# A Minibinder Against a Micromonospora DUF4352 Protein

The target was a DUF4352 domain-containing protein from Micromonospora, possibly a single domain of it.

Target sequence: MDLEEACSDPKFTPPNRDELCGSAEGTPQLQRVKVGQPFEYTQTFSDNTPPVQWLIMVTKLACGIRSIPRAAANPKWQGESDVPEYITATPEAGKEFCRVDATLTNIGKTPGSSMDFADVVIDKGQFASSSSDDEVTSNLNNLLNEDMTTNPGDTVKAARVWTVPSGSAPVAVLFPFETVFSGPTHRIEL

Starting binder, 84 residues: GLNIDFSGKVLVTVEFEDKGEPIPVTFIAIPFRLDDNRYAFGYKTPSYILTLEYKLKEDSFELFLRDKGRTRKREILSVELENQ

A model of the two together, with the target as the first chain:
């Protein structure tokens, strides 16, 4: 459960609720942008690593996806075997994938690493962070990018996949994944 | 039970096992209340995100390491928390 969902739950009554959730007039303020609309984001770190300046654009947000090529580990692969290491990822019965795709351009002066998306918002009012498919996402991002580092001036692709009930329709994606630091700052809408 | 003030800054010293090697990490975090039974202490670097969760009722810790969009639980070798 992320902070925005927790703060909307009347049963969420921690002793420091006002500090975590703000006042009723201080509801979280997300910068709203559209799919296809670029926005700037400054990535900061817990240590003394210099911040990275990014230009981010969500290029696609879609649900109803029944398979993703090469995004699942092949259980028959044993290293040097003649079978492919990765096979098509398929959601369990009654489920489908939601997928976000984005470009991240390093517009600063220091090298950066990939960033991640937090949650997808679907028309049934669900936040999908608990349904995130971390293995499919990791495998997909390895296919999209071989390097861990994005140098100044370079653009990389990023994706995240969630498994949601069949028939879900996407509304938005929240960015970035920062559940335990500052939370998302952007809501990217269709 | 854990005797710290969750409303203030906490110095976290945690050692965990990764690929057979003990990895020590020390950082300062502001505890984040996940729900009525859990606090989290986060550490973000360019390479990974480390999240130490404390479960109040169980009086126990879990440690998660997130890298390239994948989150994996790690074995804790030691934990020490101290208010700042």
């Amino acid at each position: 459960m992320d902070l925005e969902e927790a703060c909307s739950d009347p049963k969420f009554t921690p002793p420091n609720r006002d500090e975590l959730c703000g006042s009723a007039e201080g509801t979280p303020q997300l910068q709203r942008v559209k799919v296809g609309q670029p926005f700037e984001y400054t990535q900061t770190f817990s240590d003394n690593t210099p911040p990275v300046q990014w230009l981010i654009m969500v290029t696609k947000l879609a649900c109803g996806i029944r398979s993703i090529p090469r995004a699942a580990a092949n259980p028959k692969w044993q290293g040097e075997s003649d079978v492919p290491e990765y096979i098509t990822a398929t959601p369990e019965a009654g489920k489908e994938f939601c997928r976000v795709d984005a470009t991240l351009t390093n517009i600063g002066k220091t090298p950066g690493s990939s960033m991640d998306f937090a949650d997808v918002v679907i028309d049934k009012g669900q936040f999908a962070s608990s349904s995130s498919d971390d293995e499919v996402t990791s495998n997909l991002n390895n296919l999209l990018n071989e390097d861990m580092t994005t140098n100044p001036g370079d653009t990389v692709k990023a994706a995240r996949v969630w498994t949601v009930p069949s028939g879900s329709a996407p509304v938005a994606v929240l960015f970035p994944f920062e559940t335990v630091f500052s939370g998302p700052t952007h809501r990217i809408e269709l | 039970g854990l005797n710290i003030d969750f409303s203030g800054k906490v110095l976290v010293t945690v050692e965990f096992e990764d690929k057979g090697e003990p990895i020590p990490v020390t950082f300062i975090a502001i505890p984040f209340r996940l729900d009525d039974n859990r606090y989290a202490f986060g550490y973000k670097t360019p390479s990974y995100i480390l999240t130490l969760e404390y479960k109040l009722k169980e009086d126990s810790f879990e440690l998660f390491l997130r890298d390239k969009g994948r989150t994996r639980k790690r074995e804790i070798l030691s934990v020490e928390l101290e208010n700042q």

The site lay mostly on target loops, which presented the Thr44 to Asp47 stretch, the hydrophobic Phe177, Val180 and Phe181, and the acidic Asp116. Helical residues from Asp134 to Asn141 also contributed, as did Arg160 on a strand. All structures and changes in binding described here were computed, not measured.

## The binder's 66 to 70 segment and its partners

The first step, Gly69Phe, was predicted to hold the target more tightly. Glycine had offered only a backbone hydrogen bond to target Arg160. Phenylalanine kept it and lay against target Asp116, Thr137, Ser138 and Asn141, probably filling unused space. Binder Arg70 and Arg72 also gained polar contacts with the helix. The replacement was carried forward.

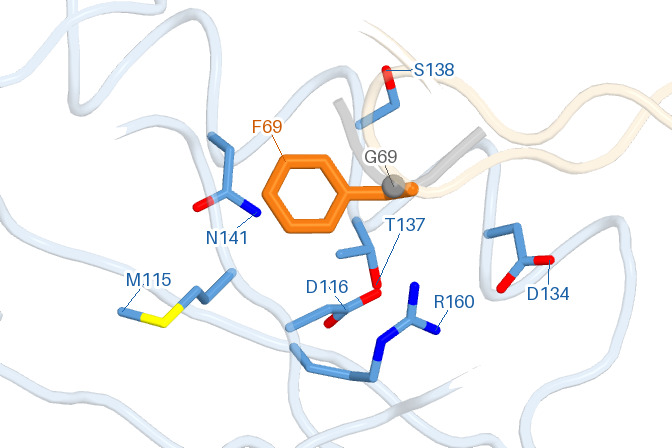
Gly69Phe near target Asp116, Thr137, Ser138, Asn141 and Arg160, with the old side chain gray, the new orange and target residues blue. Here and below, any dashes link polar atoms that lie close in one sampled model; only those that persist from model to model count as bonds in the text.

For Arg66Glu + Arg70Lys, the predicted change in binding was a large decrease, and the pair was dropped. Arg66 had formed a salt bridge with target Asp116, and Arg70 with target Glu135. The variant could not be placed reliably. Repulsion between the new glutamate and Asp116 was a plausible cause, though neither replacement was tested alone.

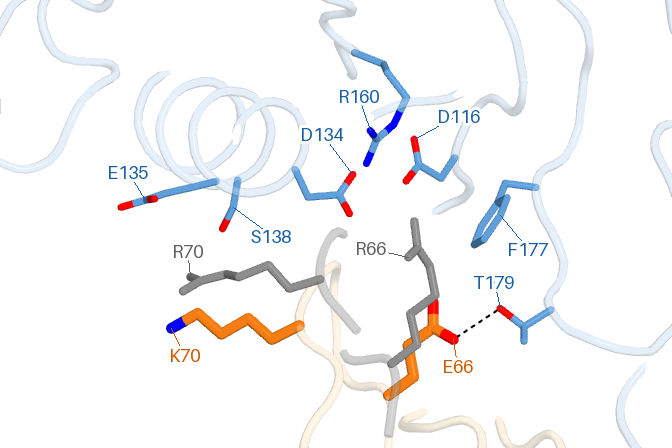
Arg66Glu + Arg70Lys with target Asp116, Glu135 and Phe177.

Set against the best design so far, Lys44Arg + Arg66Thr was computed to bind far less well and was rejected. No dependable arrangement emerged. Lys44 had paired with target Glu178, as arginine in principle still could, whereas short, neutral threonine could not replace the salt bridge to Asp116. Suspicion therefore fell on position 66, without proof.

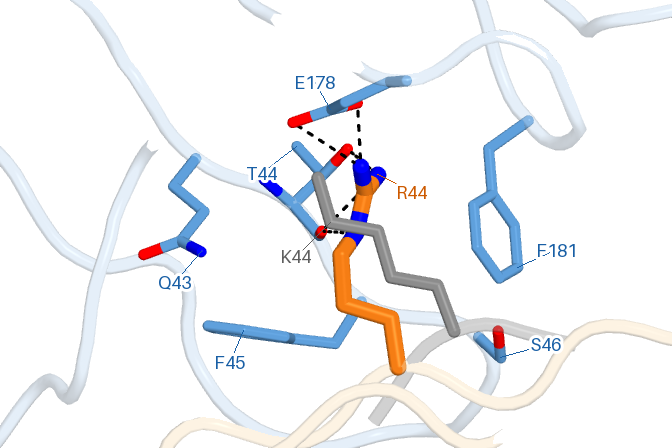
Lys44Arg beside target Thr44, Phe45, Ser46 and Glu178.

When Arg66Phe alone went into the binder, predicted affinity fell. The ring still touched target Phe177, but the salt bridge to Asp116 disappeared, along with some contacts elsewhere. Arginine was retained, apparently suiting this spot by combining a chain that packs with a positive tip.

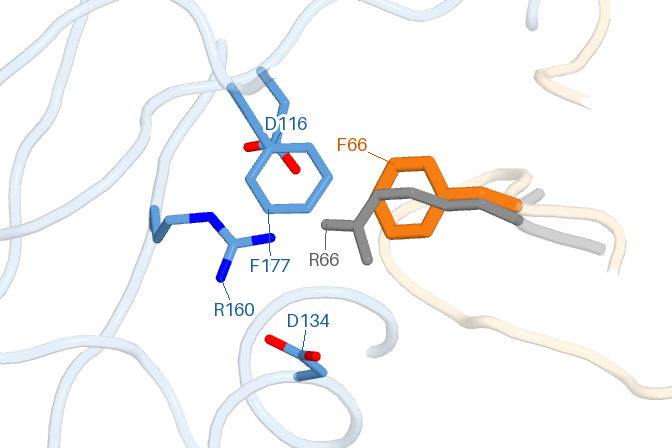
Arg66Phe among target Asp116, Asp134, Arg160 and Phe177.

## The target's Val180 loop and Glu135 helix

Tyr43Gln + Thr51Arg came out worse in prediction than the best design so far and was discarded. Tyr43 had rested on target Ser46 and Asp47, while glutamine only grazed the surface. Arg51 added packing against target Thr179 and Val180. Either losing the ring or bringing charge to a hydrophobic loop may have outweighed that gain.

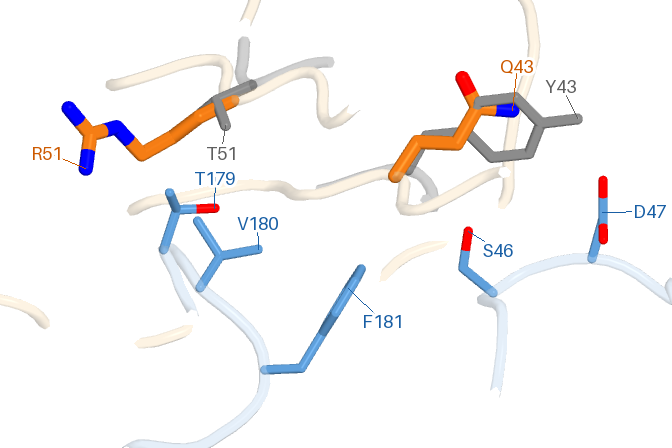
Tyr43Gln + Thr51Arg with target Ser46, Asp47, Thr179 and Val180.

With Phe32Tyr, the binder was expected to hold the target far more weakly, so phenylalanine stayed. Tyrosine preserved the contacts with target Val180 and Phe181 and reached Ser182, while binder residues 68 to 70 lost some helix contacts. The hydroxyl may have been poorly accommodated, but the local contacts did not explain so large a loss.

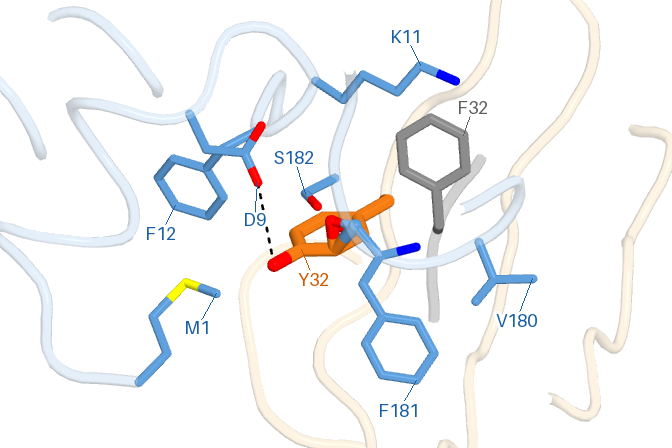
Phe32Tyr near target Val180, Phe181 and Ser182.

The computed effect of Arg70His was a decrease in binding, and it was not kept. Histidine still lay against target Asp134, Glu135 and Ser138, but lacked the salt bridge to Glu135 and the hydrogen bond to Ser138. A shorter, mostly neutral side chain seemed a poorer partner for this acidic helix.

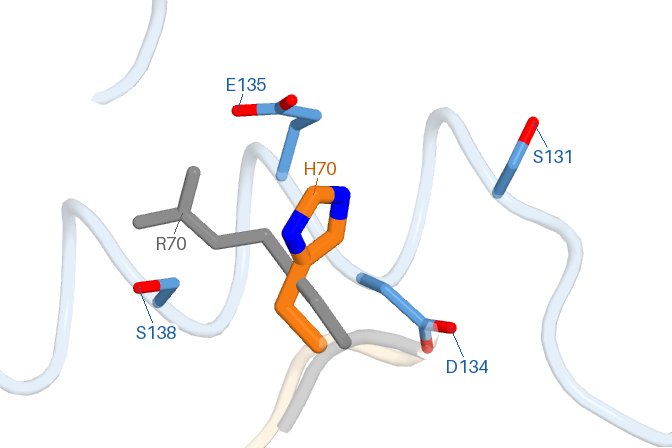
Arg70His beside target Asp134, Glu135 and Ser138.

Compared with the best design so far, Ile30Gln + Phe32Leu was about equal in predicted binding and was left aside. Neither residue at position 30 touched the target steadily. Leu32 met target Val180 and Phe181 as phenylalanine had, suggesting that an aromatic ring was dispensable there.

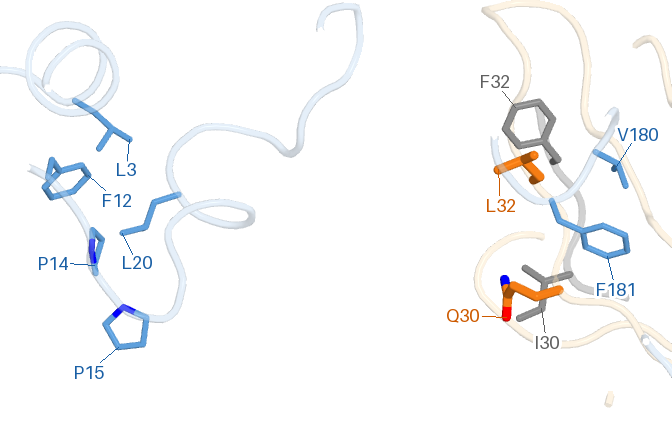
Ile30Gln + Phe32Leu with target Phe12, Val180 and Phe181.

Introducing Arg66Glu + Lys68Glu made predicted affinity fall steeply, and the pair was abandoned. Lys68 had touched target Met148 and hydrogen-bonded through its backbone to Ser138. The variant found no convincing position on the target, again consistent with Asp116 needing a positive partner, although the second charge reversal may have contributed.

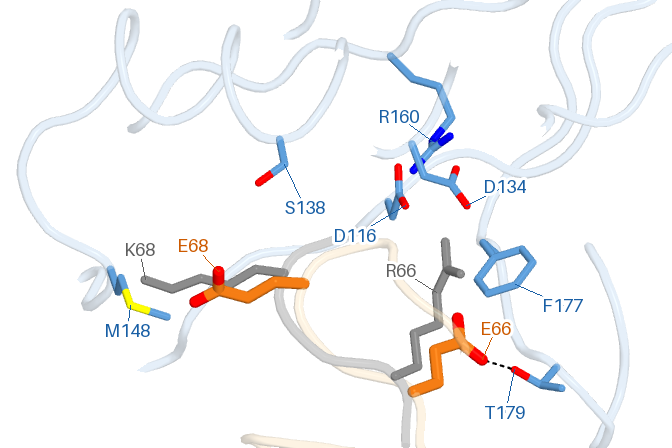
Arg66Glu + Lys68Glu near target Asp116, Ser138 and Met148.

## Around target Phe181, Phe45 and Asn141

Phe41Leu was modelled as roughly equivalent to the best design so far and was not adopted. Neither side chain made lasting contact with the target, and small gains and losses elsewhere appeared to cancel.

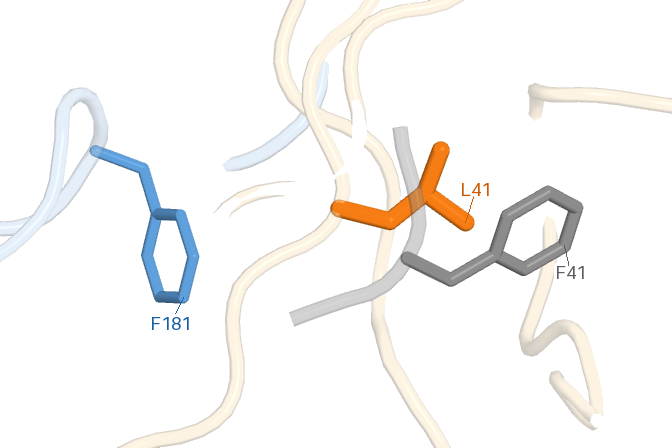
Phe41Leu with target Phe181.

Phe32Lys + Arg70Lys was predicted to tighten the hold on the target, and both replacements were carried forward. Lys32 gave up target Val180 but stayed against Phe181, while Lys70 preserved the salt bridge to Glu135. Elsewhere, binder Tyr43 gained a hydrogen bond to target Asp47, and binder Phe69 reached Met148. Neither replacement could be credited alone, but the tolerance of Lys70 pointed to Arg66Glu as the likelier problem in the second step.

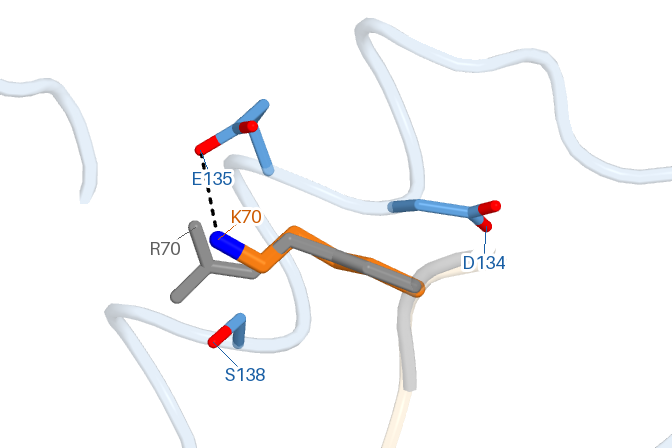
Arg70Lys beside target Asp134, Glu135 and Ser138.

For Thr51Val + Phe69Tyr, the predicted change in binding was a decrease, and the pair was dropped. Val51 packed against target Val180, which threonine had only brushed. Tyr69 gained a hydrogen bond to target Asn141 but lost Met148. The binder also lost its bond to Asp47 and the packing of Lys32 and Ala40 against Phe181, so the new contacts may have cost more than they returned.

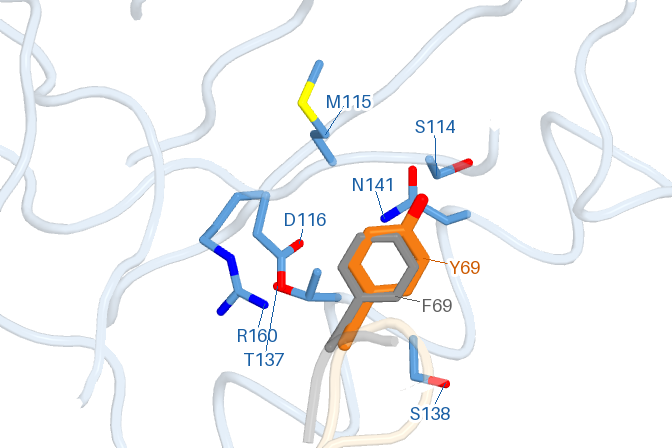
Phe69Tyr among target Asp116, Thr137, Ser138 and Asn141.

Set against the best design so far, Lys44Phe proved superior in computed binding and was adopted. It surrendered a salt bridge to target Glu178 and a hydrogen bond to the Thr44 backbone, but its ring packed against both target Phe45 and Phe181. The backbone hydrogen bonds to target Ser46 survived. Aromatic packing was probably worth more here than polar contacts that compete with water.

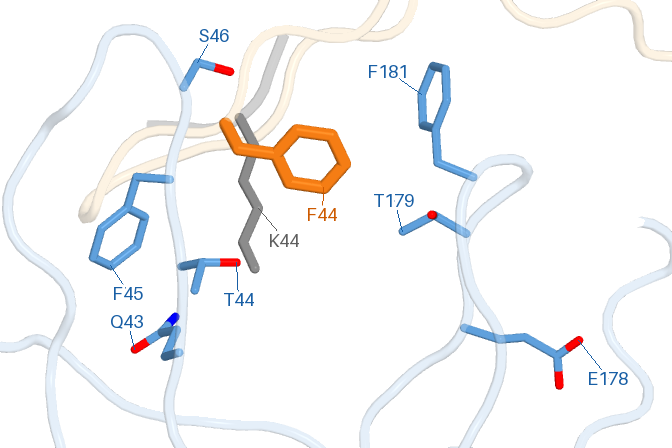
Lys44Phe with target Phe45, Ser46, Glu178 and Phe181.

When Phe69Trp was introduced, predicted affinity held about steady, and phenylalanine remained. The larger ring kept most contacts and exchanged target Met148 for Ser114, apparently for no net benefit.

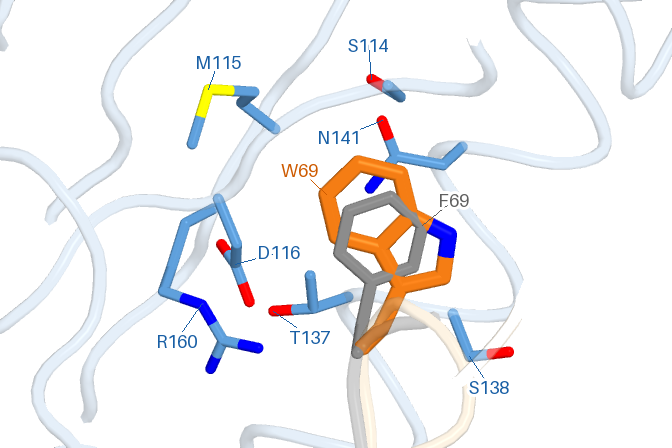
Phe69Trp near target Ser114, Asp116, Ser138 and Asn141.

Phe44Asn fared far worse in prediction than the best design so far and was rejected. Asparagine restored the hydrogen bond to target Thr44 and still touched Phe45 and Phe181, but binder Lys32 lost its hold on Phe181, and binder Leu34 left Val180. A small polar amide presumably covered this hydrophobic patch much less effectively than a ring.

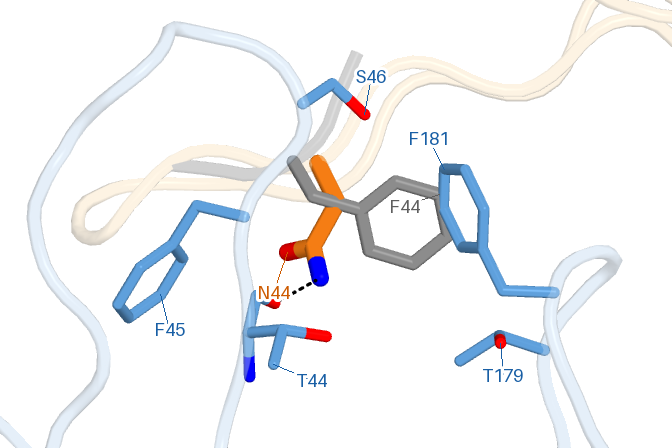
Phe44Asn beside target Thr44, Phe45, Ser46 and Phe181.

With Phe41Lys, the target was expected to be held far more weakly, and the replacement was discarded. Phe41 had only skimmed target Phe181, and the variant could not be positioned with confidence, so contacts offered little explanation. Since leucine had been tolerated, the binder may have needed a hydrophobic residue here for its own fold.

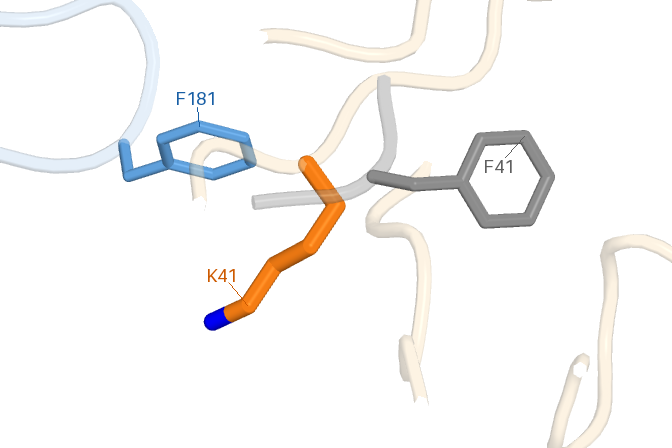
Phe41Lys, laid onto the earlier design's pose, with target Phe181.

## The interface as a whole

The best design overall carried Phe32Lys + Lys44Phe + Gly69Phe + Arg70Lys. It was predicted to bind far better than the starting binder, with a confidently modelled interface.

Final sequence: GLNIDFSGKVLVTVEFEDKGEPIPVTFIAIPKRLDDNRYAFGYFTPSYILTLEYKLKEDSFELFLRDKFKTRKREILSVELENQ

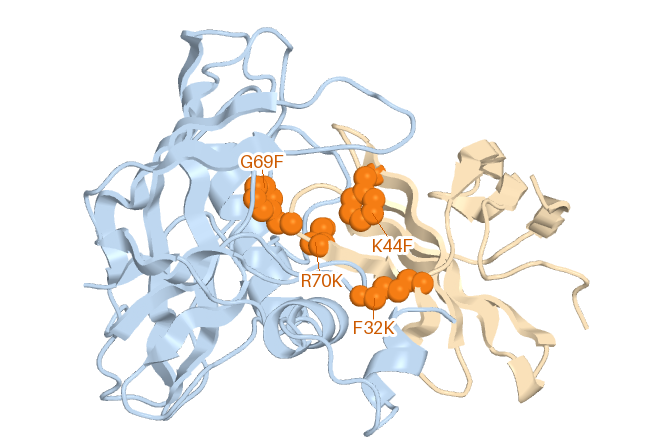
The final complex, with the target pale blue, the binder pale orange and side chains differing from the start as orange spheres.

The predictions favored aromatic side chains at two binder positions. Phenylalanine at 44 lay against target Phe45 and Phe181, with its backbone bonded to Ser46. Phenylalanine at 69, or about equally tryptophan, covered the surface around target Asp116 and Asn141. The predictions also favored positive partners for the target's acids: arginine at 66 for Asp116, and lysine or arginine at 70 for Glu135. Position 32, against target Phe181, accepted phenylalanine and, in paired replacements, leucine or lysine, while position 41 was best left hydrophobic.

They disfavored removing the positive charge at 66, as well as histidine at 70, asparagine at 44, tyrosine at 32 and lysine at 41. The pairs Tyr43Gln + Thr51Arg and Thr51Val + Phe69Tyr also lowered predicted binding despite adding contacts, so a local gain had to be weighed against what the rest of the interface gave up.